# Shaping a nanobody against an alpha-L-fucosidase C-terminal domain-containing protein

The target is an alpha-L-fucosidase C-terminal domain-containing protein from the PVC group, possibly a single domain of it: MGGRPIRSLVNENLAPYCQEDIRFTVKEGNLYAFVLARPTKDIVIKTLATGGLYEDEIARVSMLGSDERIEWNRSAAGLAIKLPQTLPGQRVVGFEIPAQ

The starting binder is a nanobody: QVQLVESGGGSVQAGGSLRLSCAASGNIDSILFMGWFRQGPGKEREGVASILVVNGRTYYTDSVKGRFTISQDNAKNTIYLQMNSLKPEDTAMYFCAGQPKTISLPRDPDDNLYWGRGTQVTVSS

In silico complex, binder last:
């Protein structure tokens, strides 16, 4: 059965972040998505799905602090990013999504 | 923590115009995008238009480009959707939505957004 967290009370969050916890920033027109826990499986950013609020085309996704080519696919289910082979840093992993 | 209240829906003849409003209150600094979804009879909910709150960049689905304009009034914490040249296929419940800067509840995708209650737009031929 598992209960849902109450969304309006999330600022009481005593649980650690997991890789489905994403923080966004914008700098110089580019969107950045930070995965707030070190990912152990493919990452799906559900709010960047086609047909949602972010309508811009996504042409490139890169990982901050890495030259690794990122494999990704965007669909109605979200922006799926294949788990990178080598993750920089210890916890938070950032992705840059340039504006088109 | 964020409340969204739509207004401005109604019935119009094809070719007419309507202006929707969505007022945001609560923790509005937490919002990254605001925008509009719509759901027509027997159809899935779809994105219509959105605005990136920090810089005002706008986005539109193809079927409304050139007819609909999204804008914001940051002093009133309100976005608008100006809908011109309305067609019967624009008939739908229109929902205001907001995406927060942090998505921290990973269980249900629909629970990642703030939602208004919706306002009906009906376009008759």
């Amino acid at each position: 059965m598992g209960g849902r967290p109450i969304r309006s009370l999330v600022n009481e969050n005593l649980a650690p972040y997991c890789q489905e916890d994403i923080r966004f920033t914008v700098k110089e027109g580019n969107l950045y998505a930070f995965v707030l826990a070190r990912p152990t499986k493919d990452i799906v950013i559900k709010t960047l799905a086609t047909g949602g609020l972010y309508e811009d085309e996504i042409a490139r996704v890169s990982m901050l602090g890495s030259d690794e080519r990122i494999e990704w696919n965007r669909s109605a289910a979200g922006l799926a990013i294949k788990l990178p082979q080598t993750l920089p840093g210890q916890r938070v992993v950032g992705f840059e999504i340039p504006a088109q | 923590q964020v409340q969204l209240v739509e207004s401005g829906g109604g019935s119009v003849q094809a070719g007419g115009s309507l202006r929707l409003s969505c007022a945001a209150s609560g923790n509005i600094d937490s919002i990254l995008f605001m925008g509009w979804f719509r759901q027509g009879p027997g159809k899935e909910r779809e994105g219509v238009a959105s605005i990136l709150v920090v810089n005002g960049r706008t986005y539109y689905t193809d079927s409304v480009k050139g007819r609909f304009t999204i804008s914001q009034d940051n002093a009133k914490n309100t976005i608008y959707l100006q809908m011109n040249s309305l067609k019967p296929e624009d008939t739908a419940m229109y929902f205001c939505a907001g995406q927060p800067k942090t998505i921290s509840l990973p269980r249900d995708p629909d629970d990642n957004l703030y939602w208004g209650r919706g306002t009906q737009v009906t376009v008759s031929s």

Numbering is sequential along each chain, not by an antibody scheme. All structures and binding effects here come from computation rather than experiment.

The site combines target strands, carrying Ile22, Phe24 and Val26, with a loop that includes Lys46, Thr47 and Gly51 to Asp56. The binder's third variable loop, CDR3, starts out hydrogen-bonded to the backbone of target Ile22 and Phe24. CDR1 and CDR2 reach both strand and loop, while framework Phe37 rests against target Gly52 and Leu53. Every mutation is in the binder and is judged against the running best.

## CDR1 and the target loop

What happens when CDR1 takes Phe33 to Leu?

Result: The mutant ranks far better and becomes the running best. Both side chains pack against target Leu53 and Tyr54, so the smaller, more flexible leucine may simply fit this hydrophobic patch better. The gain comes despite binder Gly47 losing its backbone hydrogen bond to target Gly51, and binder Pro109 leaving target Lys46.

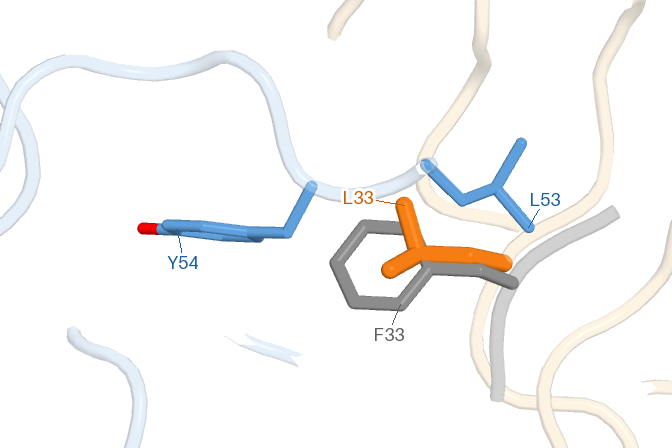
Phe33 to Leu, with the old side chain gray, the new one orange, and target Leu53 and Tyr54 blue. Dashes in these pictures mark polar contacts in a single prediction; the description keeps to bonds found in a majority of the models.

Does Ile31 to Leu, in the same loop, matter?

Result: The ranking is essentially unchanged, and the mutation is set aside. Neither isomer holds a steady contact with the target, although neighboring binder Leu32 now reaches the target's Leu31.

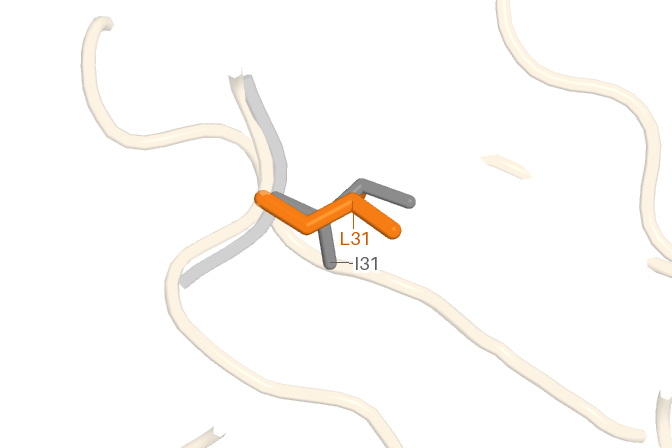
Ile31 to Leu, with no target residue near enough to draw.

## CDR3 along the target strand

How does Ile103 to Val fare?

Result: The modelled interface holds level, so Ile103 stays. Valine keeps the backbone hydrogen bond to target Ile22 and the packing against Phe24 and Thr47, and also packs against Ile22. A slightly shorter branched hydrophobe appears sufficient.

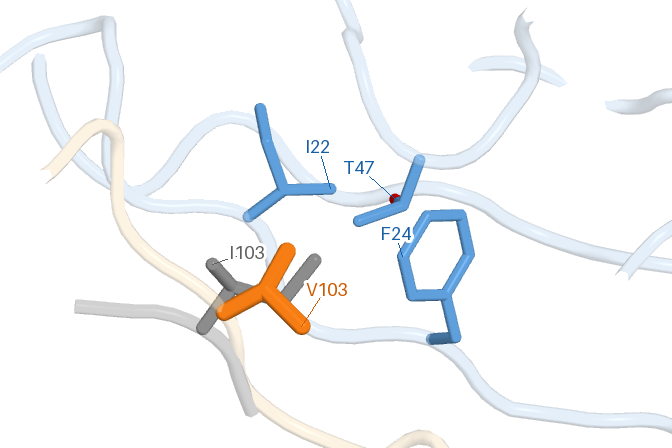
Ile103 to Val beside target Ile22, Phe24 and Thr47.

What about Lys101 to Pro?

Result: The mutation is computed to be highly unfavorable and is dropped. Lysine lies against target Arg23 and forms a backbone hydrogen bond with Phe24, whereas the mutant cannot be placed reliably. Proline has no amide hydrogen and restricts the backbone, which plausibly disrupts this pairing.

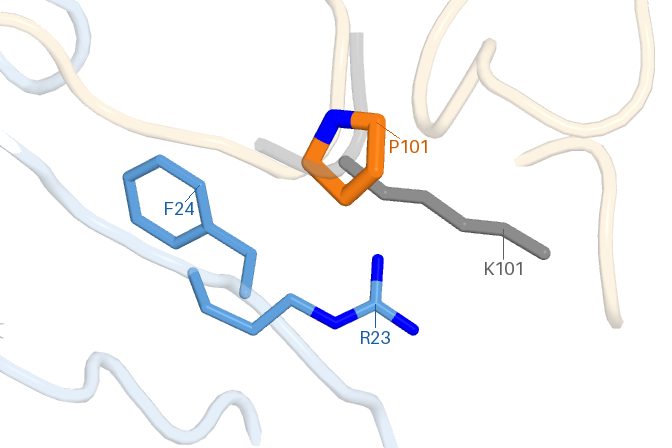
Lys101 to Pro, laid onto the earlier pose, with target Arg23 and Phe24.

What does moving a side-chain branch, Leu105 to Ile, do?

Result: The mutant ranks worse, so Leu105 remains. Leucine packs against target Glu20 and hydrogen-bonds through its backbone to Asp21. Isoleucine bonds to the Glu20 backbone instead and packs against target Glu20, Ile22 and Lys46. These broader contacts do not explain the decline.

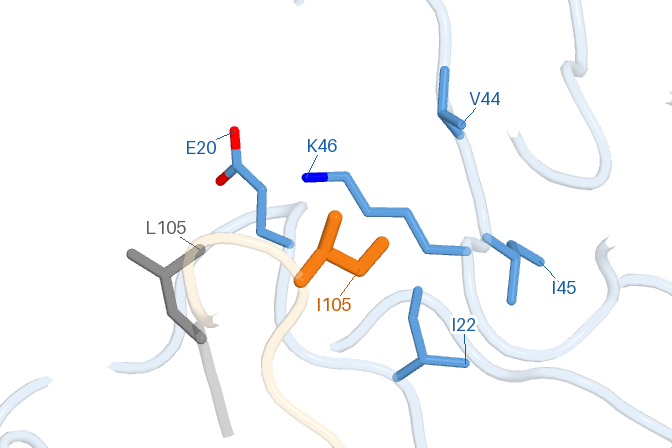
Leu105 to Ile, with the old binder laid onto the new pose, near target Glu20, Ile22, Val44, Ile45 and Lys46.

## CDR2 and the acidic stretch

How does the interface respond to Tyr59 to Val?

Result: The modelled interface deteriorates sharply, and Tyr59 is retained. Both residues contact target Glu55 and Asp56, and binder Pro109 even regains target Lys46. Valine probably covers this polar surface less well than a broad, hydroxyl-bearing ring, though the contacts alone do not show that.

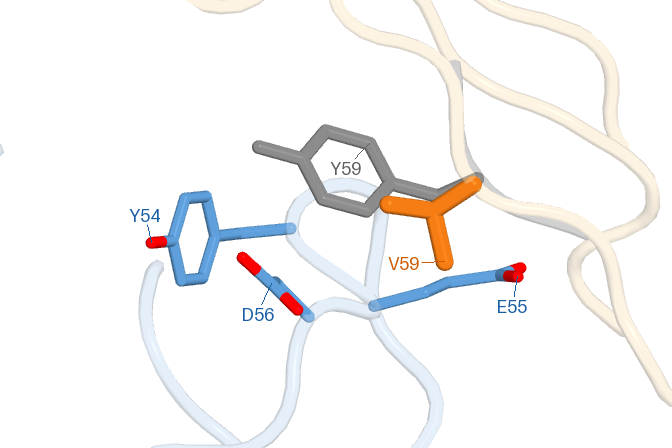
Tyr59 to Val beside target Tyr54, Glu55 and Asp56.

## The middle and base of CDR3

What follows from Pro106 to Ser?

Result: The mutation is computed to be favorable and joins the running best. Proline only grazes target Lys46, and serine only grazes Glu20. Nearby, however, binder Leu105 gains packing against target Ile22 and a backbone hydrogen bond to Lys46, which binder Pro109 also contacts again. Removing the proline ring may let the loop settle.

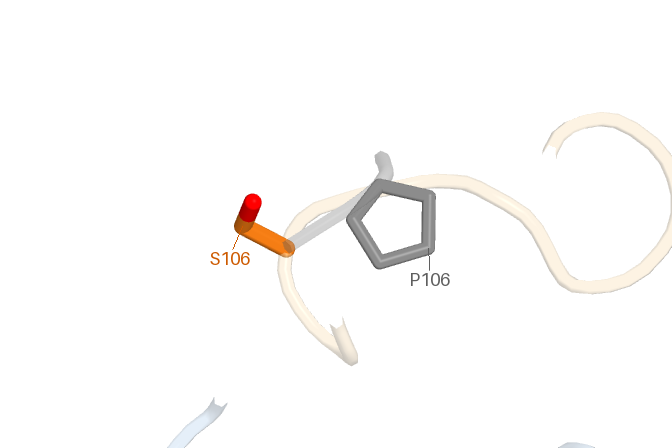
Pro106 to Ser, with no target residue close enough to show.

How does Ala97 to Gln fare at the base of CDR3?

Result: It ranks worse and is discarded. Either residue merely brushes target Leu53, but binder Gln99 loses its packing against target Thr47. The longer polar side chain may disturb the loop's base.

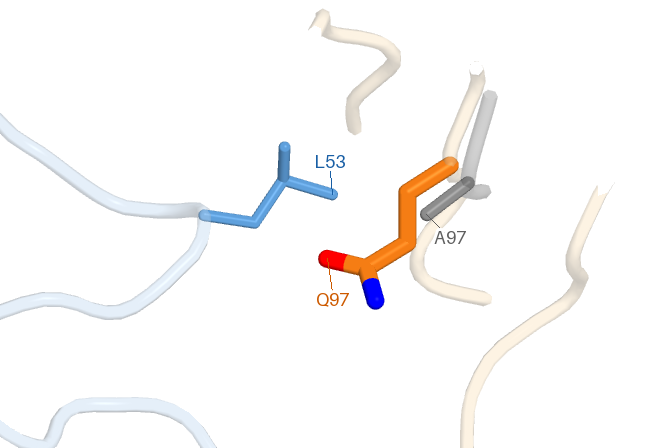
Ala97 to Gln near target Leu53.

And Gln99 to Leu?

Result: The change is computed to be neutral and is not adopted. Glutamine both hydrogen-bonds to and packs against target Thr47. Leucine keeps only the packing, while binder Asn112 gains contact with the same threonine, suggesting that the hydrogen bond is replaceable.

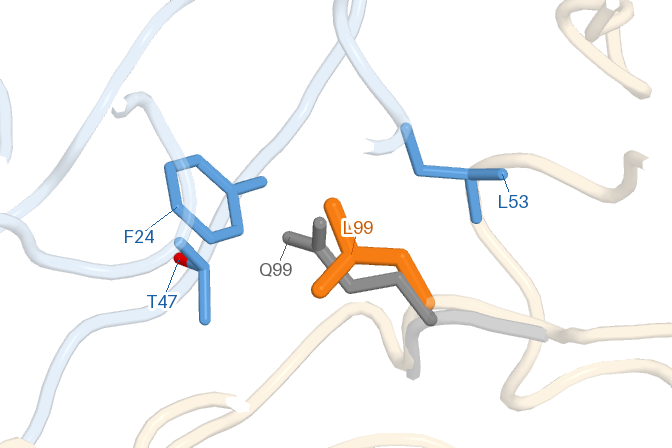
Gln99 to Leu with target Phe24, Thr47 and Leu53.

## Across the binding loops

What if Leu52 to Val in CDR2 accompanies Ala97 to Trp, Gln99 to Tyr and Lys101 to Tyr in CDR3?

Result: The mutant ranks far worse and is dropped. In the running best, binder Leu52, Gln99 and Lys101 engage target Val26, Thr47 and Phe24, respectively. The mutant has no dependable pose. The new aromatics may crowd CDR3, but no single mutation can be blamed.

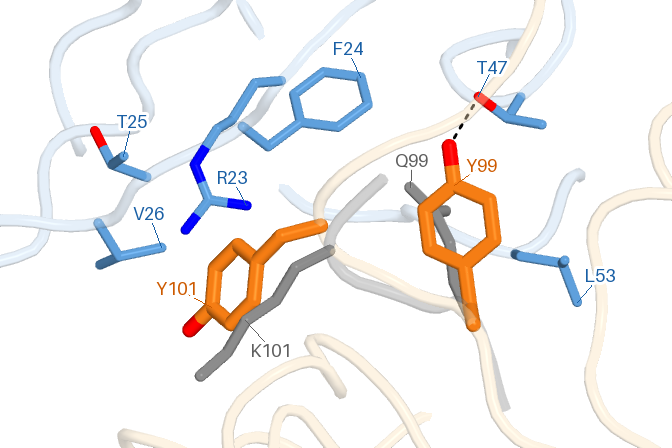
Lys101 to Tyr and Gln99 to Tyr near target Arg23 to Val26, Thr47 and Leu53.

How about Leu32 to Lys and Leu33 to Ala in CDR1, with Gln99 to Asn and Arg107 to Pro in CDR3?

Result: This set is computed to be strongly unfavorable, and the running best stands. How the mutant would dock is uncertain. The original leucines cover target Phe24, Leu53 and Tyr54, which a charged lysine and a small alanine would probably suit poorly. The CDR3 mutations may contribute too.

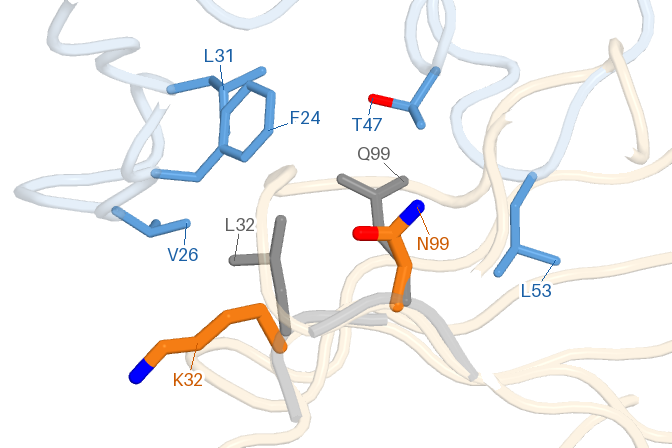
Gln99 to Asn and Leu32 to Lys, laid onto the earlier pose, near target Phe24, Val26, Leu31, Thr47 and Leu53.

What comes of combining Leu32 to Phe, Leu52 to Ala, Lys101 to Asn and Ile103 to Phe?

Result: The combination ranks far worse and is not kept. Binder positions 32, 101 and 103 normally converge on target Phe24, and Leu52 covers target Val26. Larger rings might crowd the former while alanine exposes the latter, but without a trustworthy pose this is conjecture.

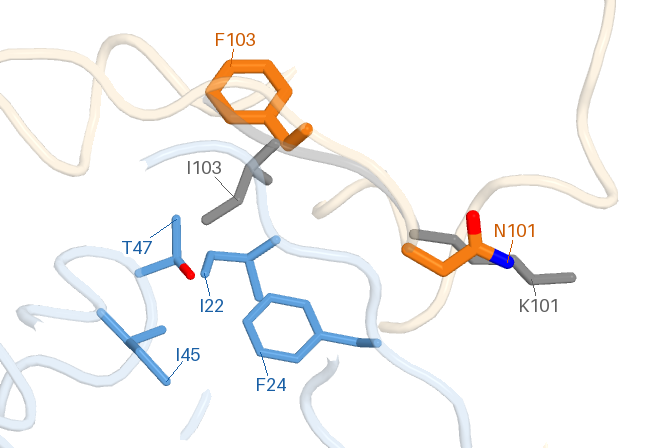
Ile103 to Phe and Lys101 to Asn with target Ile22, Phe24, Ile45 and Thr47.

## Around target Leu53 and Thr47

What does Gly98 to Ile do at the base of CDR3?

Result: The mutant ranks about the same, so Gly98 stays. Both residues only skim target Leu53, and the added bulk makes no substantial new contact.

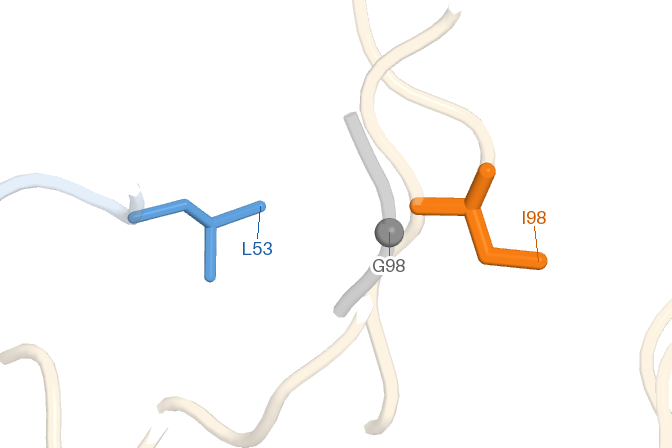
Gly98 to Ile near target Leu53.

What does Leu33 to Phe do in CDR1, now that binder Ser106 is present?

Result: The modelled interface deteriorates, and Leu33 is kept. Its target partners are again Leu53 and Tyr54. Leucine is thus preferred in both backgrounds, presumably for its shape.

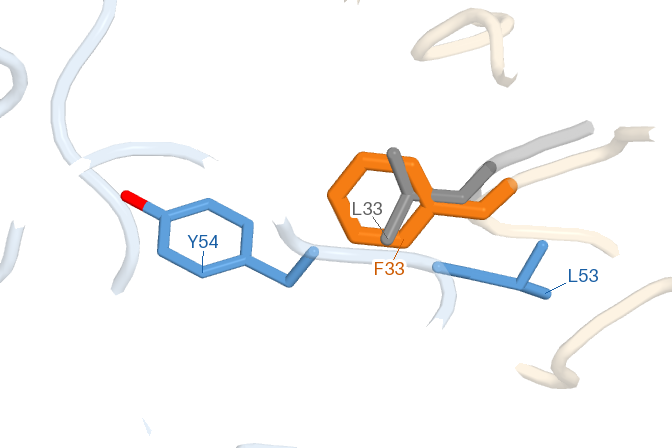
Leu33 to Phe against target Leu53 and Tyr54.

How does CDR3 respond to Ile103 to Arg?

Result: The mutation is computed to be very unfavorable and is rejected. The backbone bond to target Ile22 survives, but arginine trades packing against Ile22, Phe24 and Thr47 for Lys46. Binder Leu105 loses its hold on target Glu20, Ile22 and Ile45, while binder Ser106 and Arg107 reach target Cys18 and Ala15. A long, charged side chain seems to shift the loop off its hydrophobic seat.

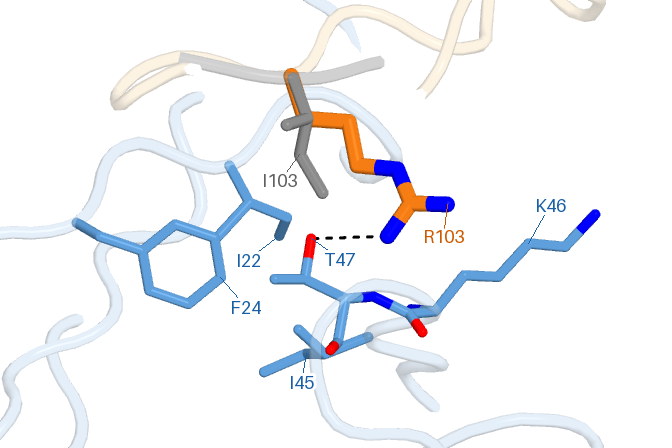
Ile103 to Arg among target Ile22, Phe24, Ile45, Lys46 and Thr47.

What about Leu113 to Tyr, near the end of CDR3?

Result: The modelled interface improves, making this the running best. Leucine has no stable target contact, whereas tyrosine packs against target Thr47 and Leu53, probably thanks to its longer reach. Binder Tyr59 also picks up target Tyr54.

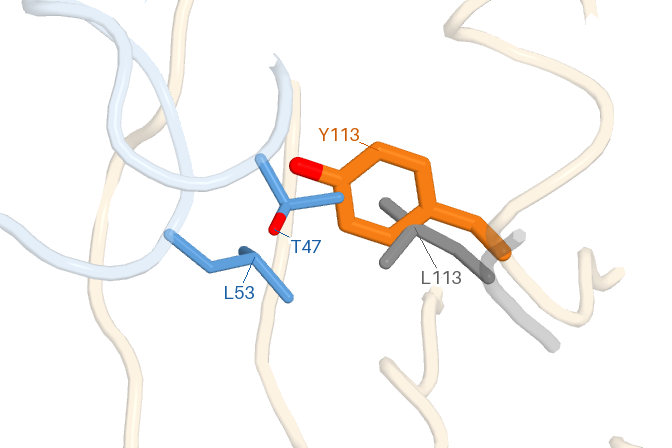
Leu113 to Tyr with target Thr47 and Leu53.

## The wider binding surface

What happens with Leu32 to Met in CDR1, Arg57 to Asn in CDR2, and Ser104 to Lys and Tyr113 to His in CDR3?

Result: The mutant ranks far worse and is set aside. Binder Met32 adds target Leu31, and Lys104 reaches target Ala15 and Tyr17. However, binder Asn57 loses the salt bridge to target Asp56, His113 loses target Thr47, and CDR3 gives up contacts with target Glu20 and Ile22. The losses likely outweigh the gains, though their shares cannot be separated.

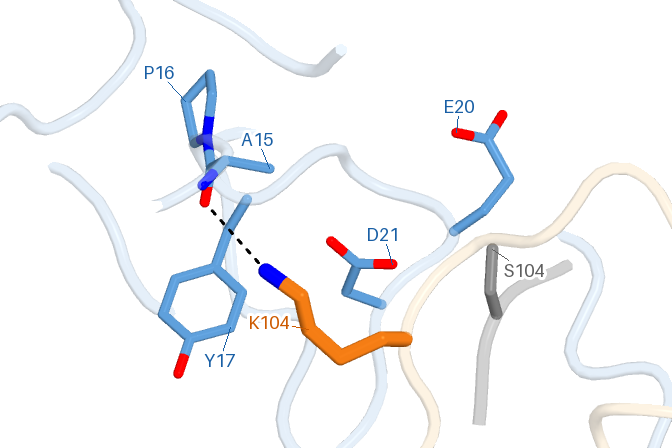
Ser104 to Lys near target Ala15, Pro16, Tyr17, Glu20 and Asp21.

What happens with Ile31 to Leu and Met34 to Leu in CDR1, plus Gln99 to Leu and Pro109 to Ala in CDR3?

Result: The mutant ranks better, and the whole set is kept. Binder positions 31 and 34 still lack steady target contacts, and Leu99 packs against target Thr47 without the hydrogen bond. Target Lys46, which the proline only grazes, gains packing from binder Ala109 and a hydrogen bond from the Arg107 backbone. Binder Leu32 and Asn112 add target Leu31 and Thr47, respectively. The mutations at 31 and 99 are neutral alone in earlier backgrounds, but nothing isolates the source of this gain.

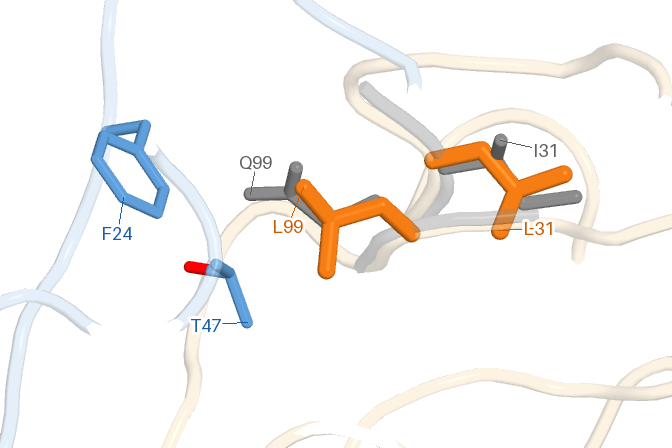
Gln99 to Leu and Ile31 to Leu, with target Phe24 and Thr47.

## The whole interface

This last mutant is the overall best and ranks far better than the start: QVQLVESGGGSVQAGGSLRLSCAASGNIDSLLLLGWFRQGPGKEREGVASILVVNGRTYYTDSVKGRFTISQDNAKNTIYLQMNSLKPEDTAMYFCAGLPKTISLSRDADDNYYWGRGTQVTVSS

It carries Ile31 to Leu, Phe33 to Leu, Met34 to Leu, Gln99 to Leu, Pro106 to Ser, Pro109 to Ala and Leu113 to Tyr, and its interface is predicted with confidence.

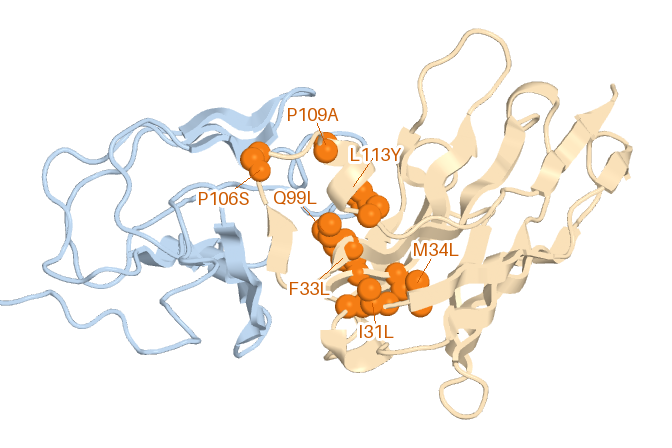
The final complex, with the target pale blue, the binder pale orange, and side chains that differ from the start as orange spheres.

The predictions favor a CDR3 whose backbone at 101, 103 and 105 pairs with target Phe24, Ile22 and Glu20, with isoleucine or valine at 103, leucine at 105 and serine rather than proline at 106. Against the target loop, they favor leucine at binder position 33 and tyrosines at 59 and 113, while 99 accepts glutamine or leucine. The best model also retains binder Leu32 and Leu52 over the hydrophobic strands, and the Arg57 salt bridge, although none is tested alone.

They disfavor proline at binder position 101, arginine at 103, valine at 59 and glutamine at 97, as well as replacing several established contact residues at once.